# Designing a minibinder against an N-acetylmuramoyl-L-alanine amidase

The target is N-acetylmuramoyl-L-alanine amidase from a spirochete endosymbiont of Olavius algarvensis.

Target sequence: MPGGPKLLKYFNRLFESGADTLKIRMKIEQHHLSINPYSRSGKLLHEVKTIVMHWVGNAGSSAETNRNFFESRKDGKQGYGSAHYIVGIDGEVIECIPTSEAAWHVGSKSYTVYTRSYLTDGNPNYCTIGIEMCHPRSEGAFTYATLFAACELAGSICEEHHLNPYRDITTHKAIVGWKDCPKHWCENPGELQRFQRKVAGSMGL

Starting binder: MDYQELNRELAAMSDAELLELLRQAKDRALRRGISASSVRNPETARILRMSDAEISRMLRSMSRDEQQERIARFLRDLSRRR

This is the structural model for those sequences.
Amino acid sequence: MPGGPKLLKYFNRLFESGADTLKIRMKIEQHHLSINPYSRSGKLLHEVKTIVMHWVGNAGSSAETNRNFFESRKDGKQGYGSAHYIVGIDGEVIECIPTSEAAWHVGSKSYTVYTRSYLTDGNPNYCTIGIEMCHPRSEGAFTYATLFAACELAGSICEEHHLNPYRDITTHKAIVGWKDCPKHWCENPGELQRFQRKVAGSMGL
Amino acid sequence: MDYQELNRELAAMSDAELLELLRQAKDRALRRGISASSVRNPETARILRMSDAEISRMLRSMSRDEQQERIARFLRDLSRRR
Repeated sequence: MPGGPKLLKYFNRLFESGADTLKIRMKIEQHHLSINPYSRSGKLLHEVKTIVMHWVGNAGSSAETNRNFFESRKDGKQGYGSAHYIVGIDGEVIECIPTSEAAWHVGSKSYTVYTRSYLTDGNPNYCTIGIEMCHPRSEGAFTYATLFAACELAGSICEEHHLNPYRDITTHKAIVGWKDCPKHWCENPGELQRFQRKVAGSMGL
Repeated sequence: MDYQELNRELAAMSDAELLELLRQAKDRALRRGISASSVRNPETARILRMSDAEISRMLRSMSRDEQQERIARFLRDLSRRR
């Protein structure tokens, strides 16, 4: 059929020829921030205890745009803030900071009871991986492309660090208590648990 | 193929093309000896046990976004099984 999508035509050809199978994998674009005190200090992550999910809060922005915003903090005029990963509206994934290092994604003057049970030196930035999710609209609902890629990313982290996706994937809100991040999940109870279930499924749990 | 490319391709398909893609992917997996017991994701395993009619009913019960996500996960899980 003329004008059919490339994927369907490709799959049909593989079926008929018996050739190699379709390969689908997560592409993580490494676009690391410059070392600087405000977004990438170079300090080592002490342990990976928890994955913390965030929204970017900048509707319609790309993963690259948000990566460049973190980079722009290096001049010291826009405060502290970063994350290890940004997952874009179309499912693109950028690694901003290697997971051997801490990112500045959960700084606060006070923390929840949940967070205090995991702190060893009072700063959860040293024991968590931060994933930022882009969204097309200010209401903050994520596309399925974003959620699919974020799920696969979180699953790979859970496998690497032997984390339990039901216990060890949480939100910025759960860490600090005062910030409604990610907004859509704070406003729609059950969305975090739905995400955790999808991560567990991808891991065979 | 990466996830951005996969999602872009799926978004460009009609409902009939999505159904045909899922059907063909299932049939191909079964012919290559991939069984429901050999995949770790229970949703993927469930699809491998479905008839064509069951697949059609499942997709009709979903929003377009849910259809795309389910198919993307199925294709991803099959690519992992090699």

All structures and binding changes here are computational predictions, unconfirmed by measurement.

## The binder's N-terminus and neighboring helices

The first variant makes Y3W and R28E in the starting binder, our initial parent sequence. Y3, in helix 1, lies against target I24, R25, M26, F148, A149 and E152 and hydrogen-bonds to E152, while R28, in helix 2, rests on target F11 and F15. Evaluated computationally, the pair hurts binding badly. No reliable bound arrangement emerges; the bulkier ring or the reversed charge could be responsible.

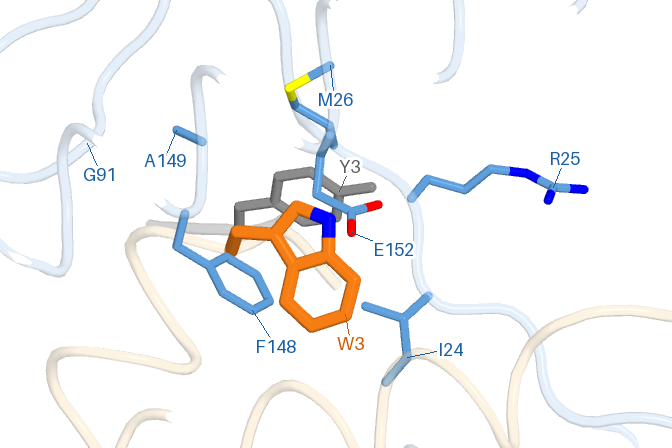
Y3W near target I24, F148 and E152, with the old side chain gray, the new one orange and target residues blue. Here and below, any dashes link polar atoms that lie close in one sampled model; the text follows the consensus of the predictions, so the two can differ.

Next, Y3H changes the same tyrosine, and A25F enlarges a helix 2 alanine that touches target F11. The predicted effect is strongly unfavorable for binding. The binder cannot be placed with confidence, perhaps because phenylalanine needs more room than the alanine site offers, or because histidine is too polar.

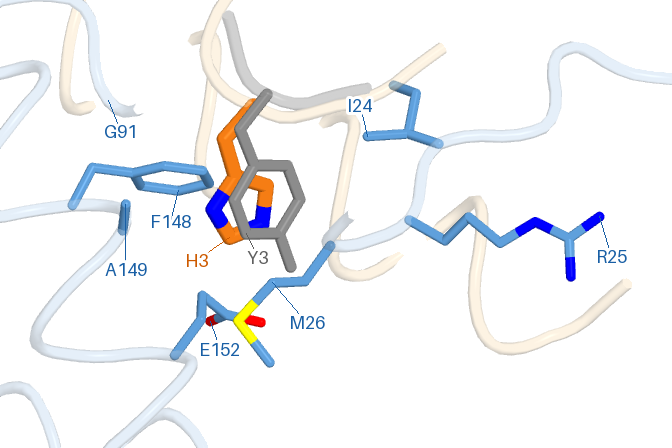
Y3H, overlaid on the parent's pose, beside target I24, M26, F148 and E152.

Y3N comes with E69S, in helix 5, where the glutamate contacts target Y144 and forms a salt bridge with target K198. Once both are introduced, the modelled interaction weakens sharply. There is no dependable complex to inspect, but giving up an aromatic ring and a charge pair together is plausibly costly.

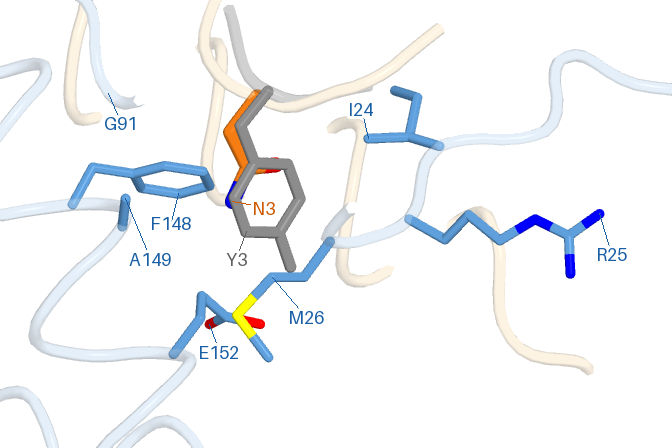
Y3N, superimposed on the parent's pose, with target R25, M26, F148 and E152.

Another variant combines M1E, D65I and A72V. M1 makes backbone hydrogen bonds with target K23 and R25; in helix 5, D65 meets target Y144 and A72 meets target F148. Under these mutations, the interface is expected to become much weaker. Its geometry is unresolved, so crowding of F148 by the branched valine is only one possibility.

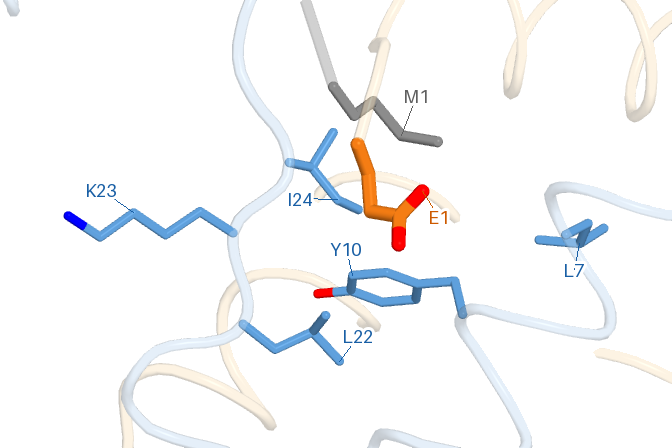
M1E among target L7, Y10, L22, K23 and I24.

## Helices 2 and 5

E69K and R73I both alter helix 5 near target K198. E69 pairs with that lysine, while R73 brings a like charge close to it and leans on target F148 and C151. If both are introduced, binding is predicted to weaken greatly. No convincing docking remains. Removing the arginine may relieve one repulsion, but the new lysine probably turns an attraction into another.

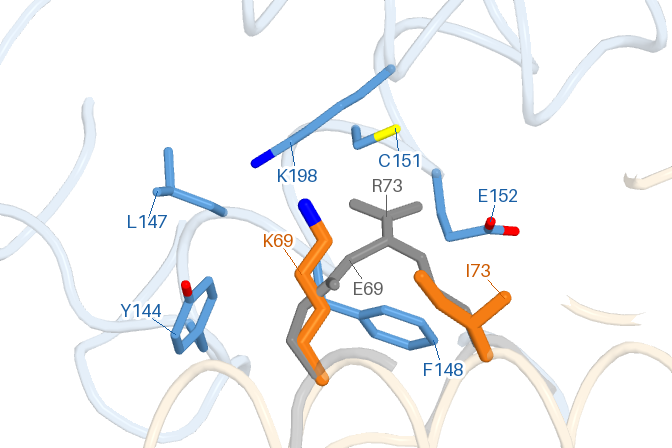
R73I and E69K near target Y144, F148, C151 and K198.

L21S replaces a helix 2 leucine seated against target L8 and F11, and R82K changes the terminal residue, which has no lasting target contact. In the calculation, this combination hurts binding. S21 only grazes F11 and K82 stays unengaged. Although some contacts appear elsewhere, the likely cost is lost hydrophobic cover on the target helix.

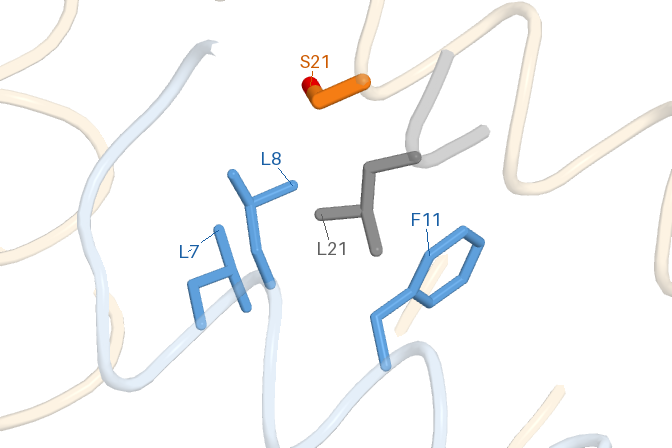
L21S facing target L7, L8 and F11.

R32G removes a helix 2 side chain with no regular partner, while R73Q replaces the arginine beside target F148, C151 and K198. The computed effect is unfavorable for binding. Q73 keeps only F148, and binder R76 and R80 lose their hydrogen bonds to the target backbone. Helix 5 may sit less securely, though glycine could also destabilize helix 2.

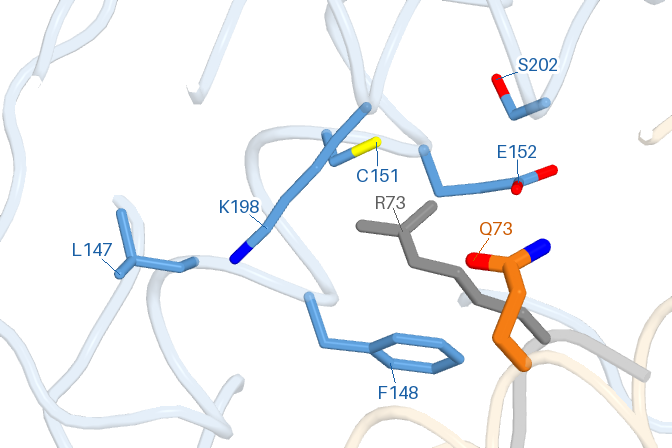
R73Q with target F148, C151, E152 and K198.

M13V and S79Y act on separate patches. M13, in a loop, touches target L7 and L8; S79, in helix 5, sits against target I24 and hydrogen-bonds to its backbone. With both in place, the predicted interaction weakens severely. The binder's position becomes uncertain. Tyrosine may not fit the serine's space, and valine may lack methionine's reach.

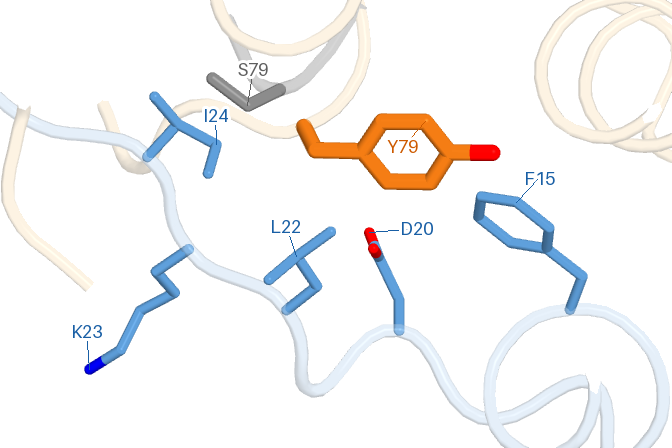
S79Y near target F15, L22, K23 and I24.

## Around target I24 and F148

Y3I is paired with R73Q. Both original residues touch target F148, and Y3 also hydrogen-bonds to target E152. Under this pair, the modelled interface becomes weaker. I3 loses that bond and contact with target I24 and A149, but retains R25, M26, F148 and E152 and adds a backbone hydrogen bond with R25. Q73 again touches only F148, so reduced packing at either site could explain the decline.

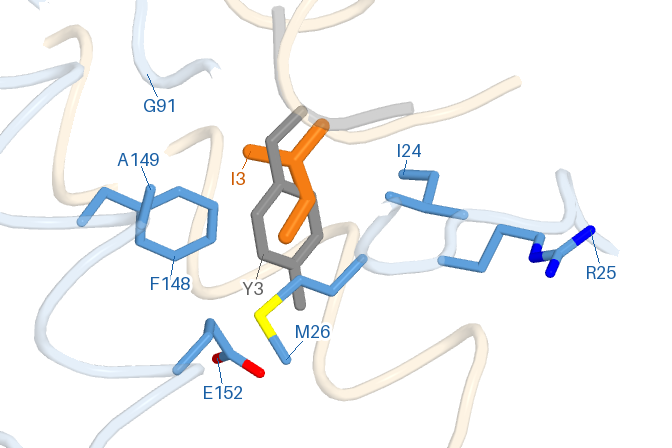
Y3I beside target R25, M26, F148 and E152.

R73Q now accompanies S79A, which removes the hydroxyl from the serine bonded to the backbone of target I24. If the binder takes both, binding is expected to fall steeply. A79 contacts target L22 and I24 without that bond, Q73 keeps just target F148, and binder R76 lets go of I24. This suggests that the polar anchoring at the end of helix 5 matters.

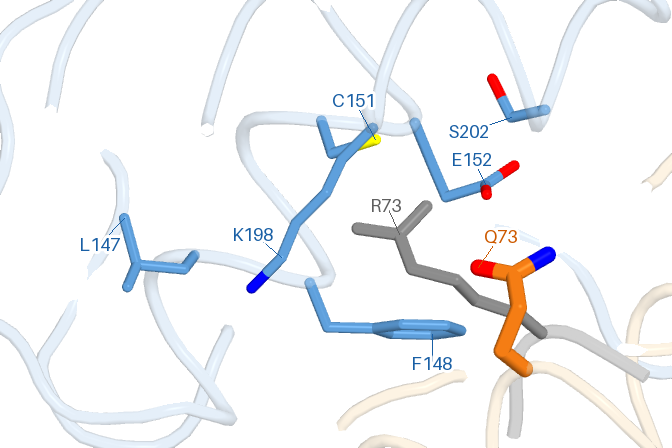
R73Q surrounded by target F148, C151, K198 and S202.

D2E lengthens a loop residue touching target K27, and Y3H replaces the tyrosine lying against target I24 and F148. When modelled, the two hurt binding greatly. No trustworthy pose results, leaving the cause unclear, although both variants containing H3 fare this way.

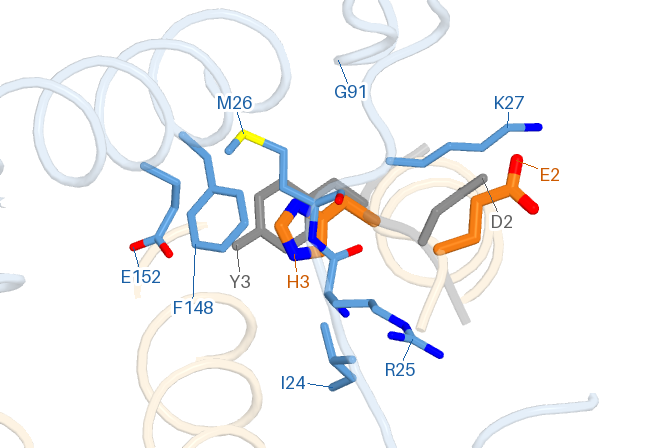
Y3H and D2E, laid onto the parent's pose, near target I24, K27, F148 and E152.

## The target's C-terminal end and the helix carrying Y144

R31A, S37A and R40P come together. R31, in helix 2, only brushes target F15, and loop residue S37 has no stable partner. R40, also in a loop, forms a salt bridge with target E159, hydrogen-bonds to the backbone of target S202 and lies along M203 and G204. The predicted effect on binding is unfavorable. P40 retains only G204, and binder R76 shifts from target I24 toward S202. Neither alanine engages the target, so the loss of R40's polar contacts is a reasonable suspect.

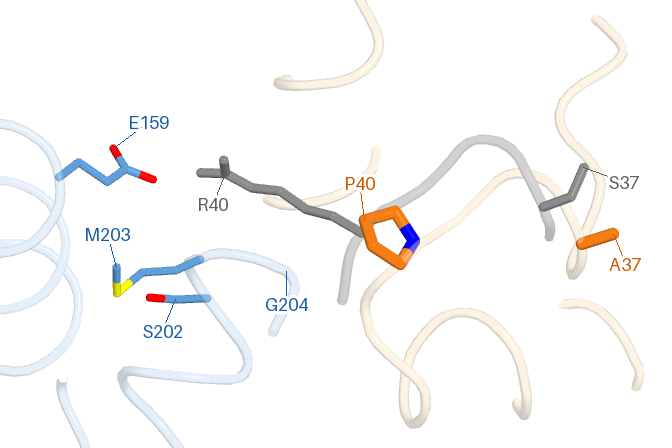
R40P and S37A with target E159, S202, M203 and G204.

Q68M and R80K both lie in helix 5. Q68 has no consistent target contact, while R80 pairs with target E152 and hydrogen-bonds to the backbone of target S202. Once they are introduced, the predicted interaction strengthens, and this variant becomes the parent sequence. M68 reaches target Y144, and K80 keeps the salt bridge but drops the backbone bond. Methionine's flexible, nonpolar chain suits an aromatic ring and may supply the gain, though neither mutation is tested alone.

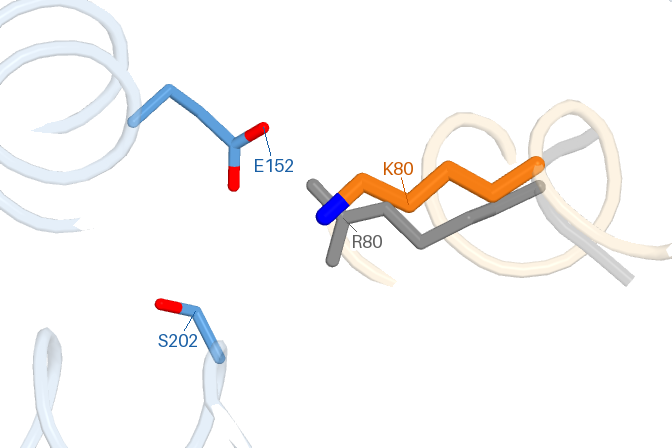
R80K beside target E152 and S202.

N7H and E17Q follow. In the current parent sequence, helix 1 residue N7 touches target Y144 and A145 and hydrogen-bonds to Y144, while E17 in helix 2 has no steady partner. Under these mutations, the computed interface becomes stronger, and both are carried forward. H7 preserves the asparagine's contacts and adds target F148, while Q17 settles against target L8. Histidine may help by offering a ring for packing while still hydrogen-bonding, but Q17 could contribute too.

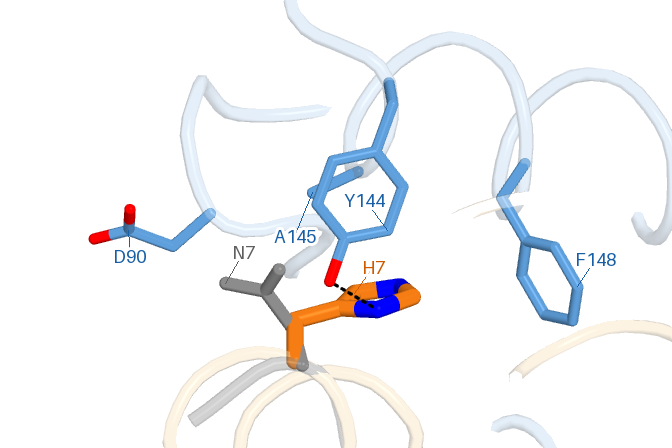
N7H near target D90, Y144, A145 and F148.

N41M changes a loop residue resting on target G201, and R73Q changes an arginine that now touches only target F148. If both enter the binder, binding is predicted to weaken drastically. Each new residue keeps the same partner, so the local contacts do not explain the result. Elsewhere, binder E43 loses a salt bridge with target K198, which may be part of the cost.

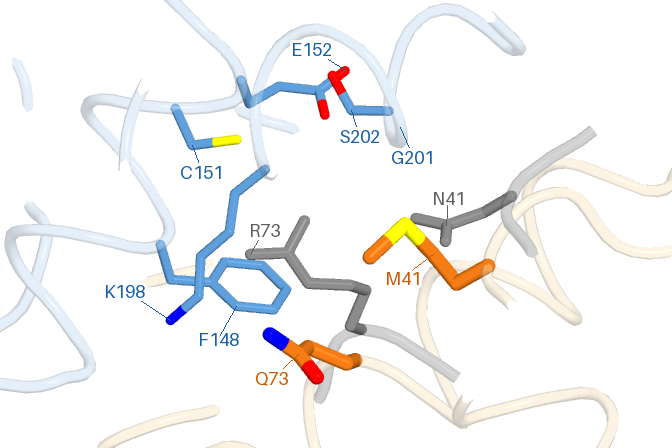
R73Q and N41M with target F148, E152, K198 and G201.

## Helices 1 and 2 and their surroundings

H7A, R28A and M68Q all change residues that meet aromatic rings. H7 and M68 share target Y144, and H7 also touches A145 and F148. R28 now lies across target F11, L14 and F15 and hydrogen-bonds to the backbones of target L14, A19 and D20. By computation, the trio hurts binding. A7 merely skims target D90 and A145, A28 hardly reaches F15, and Q68 disengages. The replacements probably leave these aromatic patches less well covered.

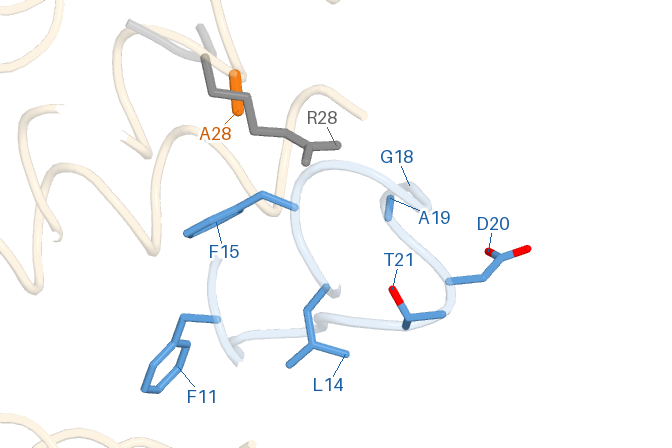
R28A facing target F11, L14, F15, A19 and D20.

D2T and Y3I are combined with T44S. D2 touches target K27, Y3 still spans target I24 to M26, F148 and A149 while hydrogen-bonding to E152, and T44 in helix 3 has no persistent contact. The predicted effect is favorable for binding, and all three are kept. T2 stays on K27, S44 remains unengaged, and binder Q4 moves from target D90 to E92. I3 contacts R25, M26, F148 and E152 and again makes a backbone hydrogen bond with R25, which may offset the lost tyrosine contacts. Since I3 does the same in the losing variant with R73Q, the accompanying mutations or the changed parent sequence probably decide the difference.

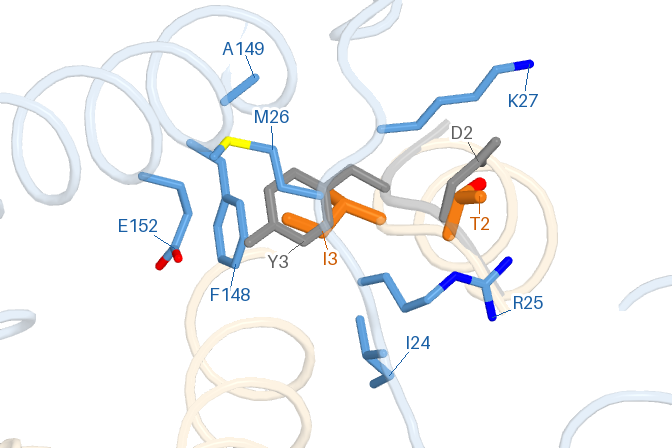
Y3I and D2T beside target R25, M26, K27, F148 and E152.

## The whole interface

The best design carries D2T, Y3I, N7H, E17Q, T44S, Q68M and R80K. It is predicted to bind far better than the starting binder, with a confidently modelled interface.

Final binder: MTIQELHRELAAMSDAQLLELLRQAKDRALRRGISASSVRNPESARILRMSDAEISRMLRSMSRDEQMERIARFLRDLSKRR

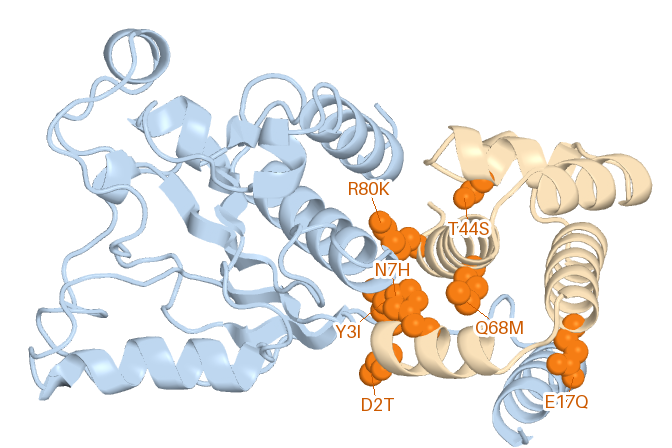
The final complex, with the target pale blue, the binder pale orange and side chains that differ from the start as orange spheres.

The predictions favor a binder that covers target Y144 and F148, with a hydrogen-bonding ring at position 7, a flexible hydrophobe at 68 and a small residue at 72. At the N-terminus, they favor backbone pairing with target K23 and R25, with isoleucine or tyrosine at position 3. On the target's L8, F11 and F15 patch, they favor hydrophobic binder L21 and the long side chain of R28.

Around this packing, the favored design matches charges: binder R73, R76 and K80 meet target E152, binder E43 and E69 meet target K198, and binder R40 meets target E159. A small hydroxyl side chain at 79 holds the backbone of target I24.

Every variant changes several residues, so the warnings apply to combinations. The predictions disfavor those with tryptophan, histidine or asparagine at position 3, shortened side chains at 21 or 28, or replacements of R40, E69 or S79. They also favor keeping R73: despite its initial closeness to target K198, every variant that replaces it is predicted to bind more weakly.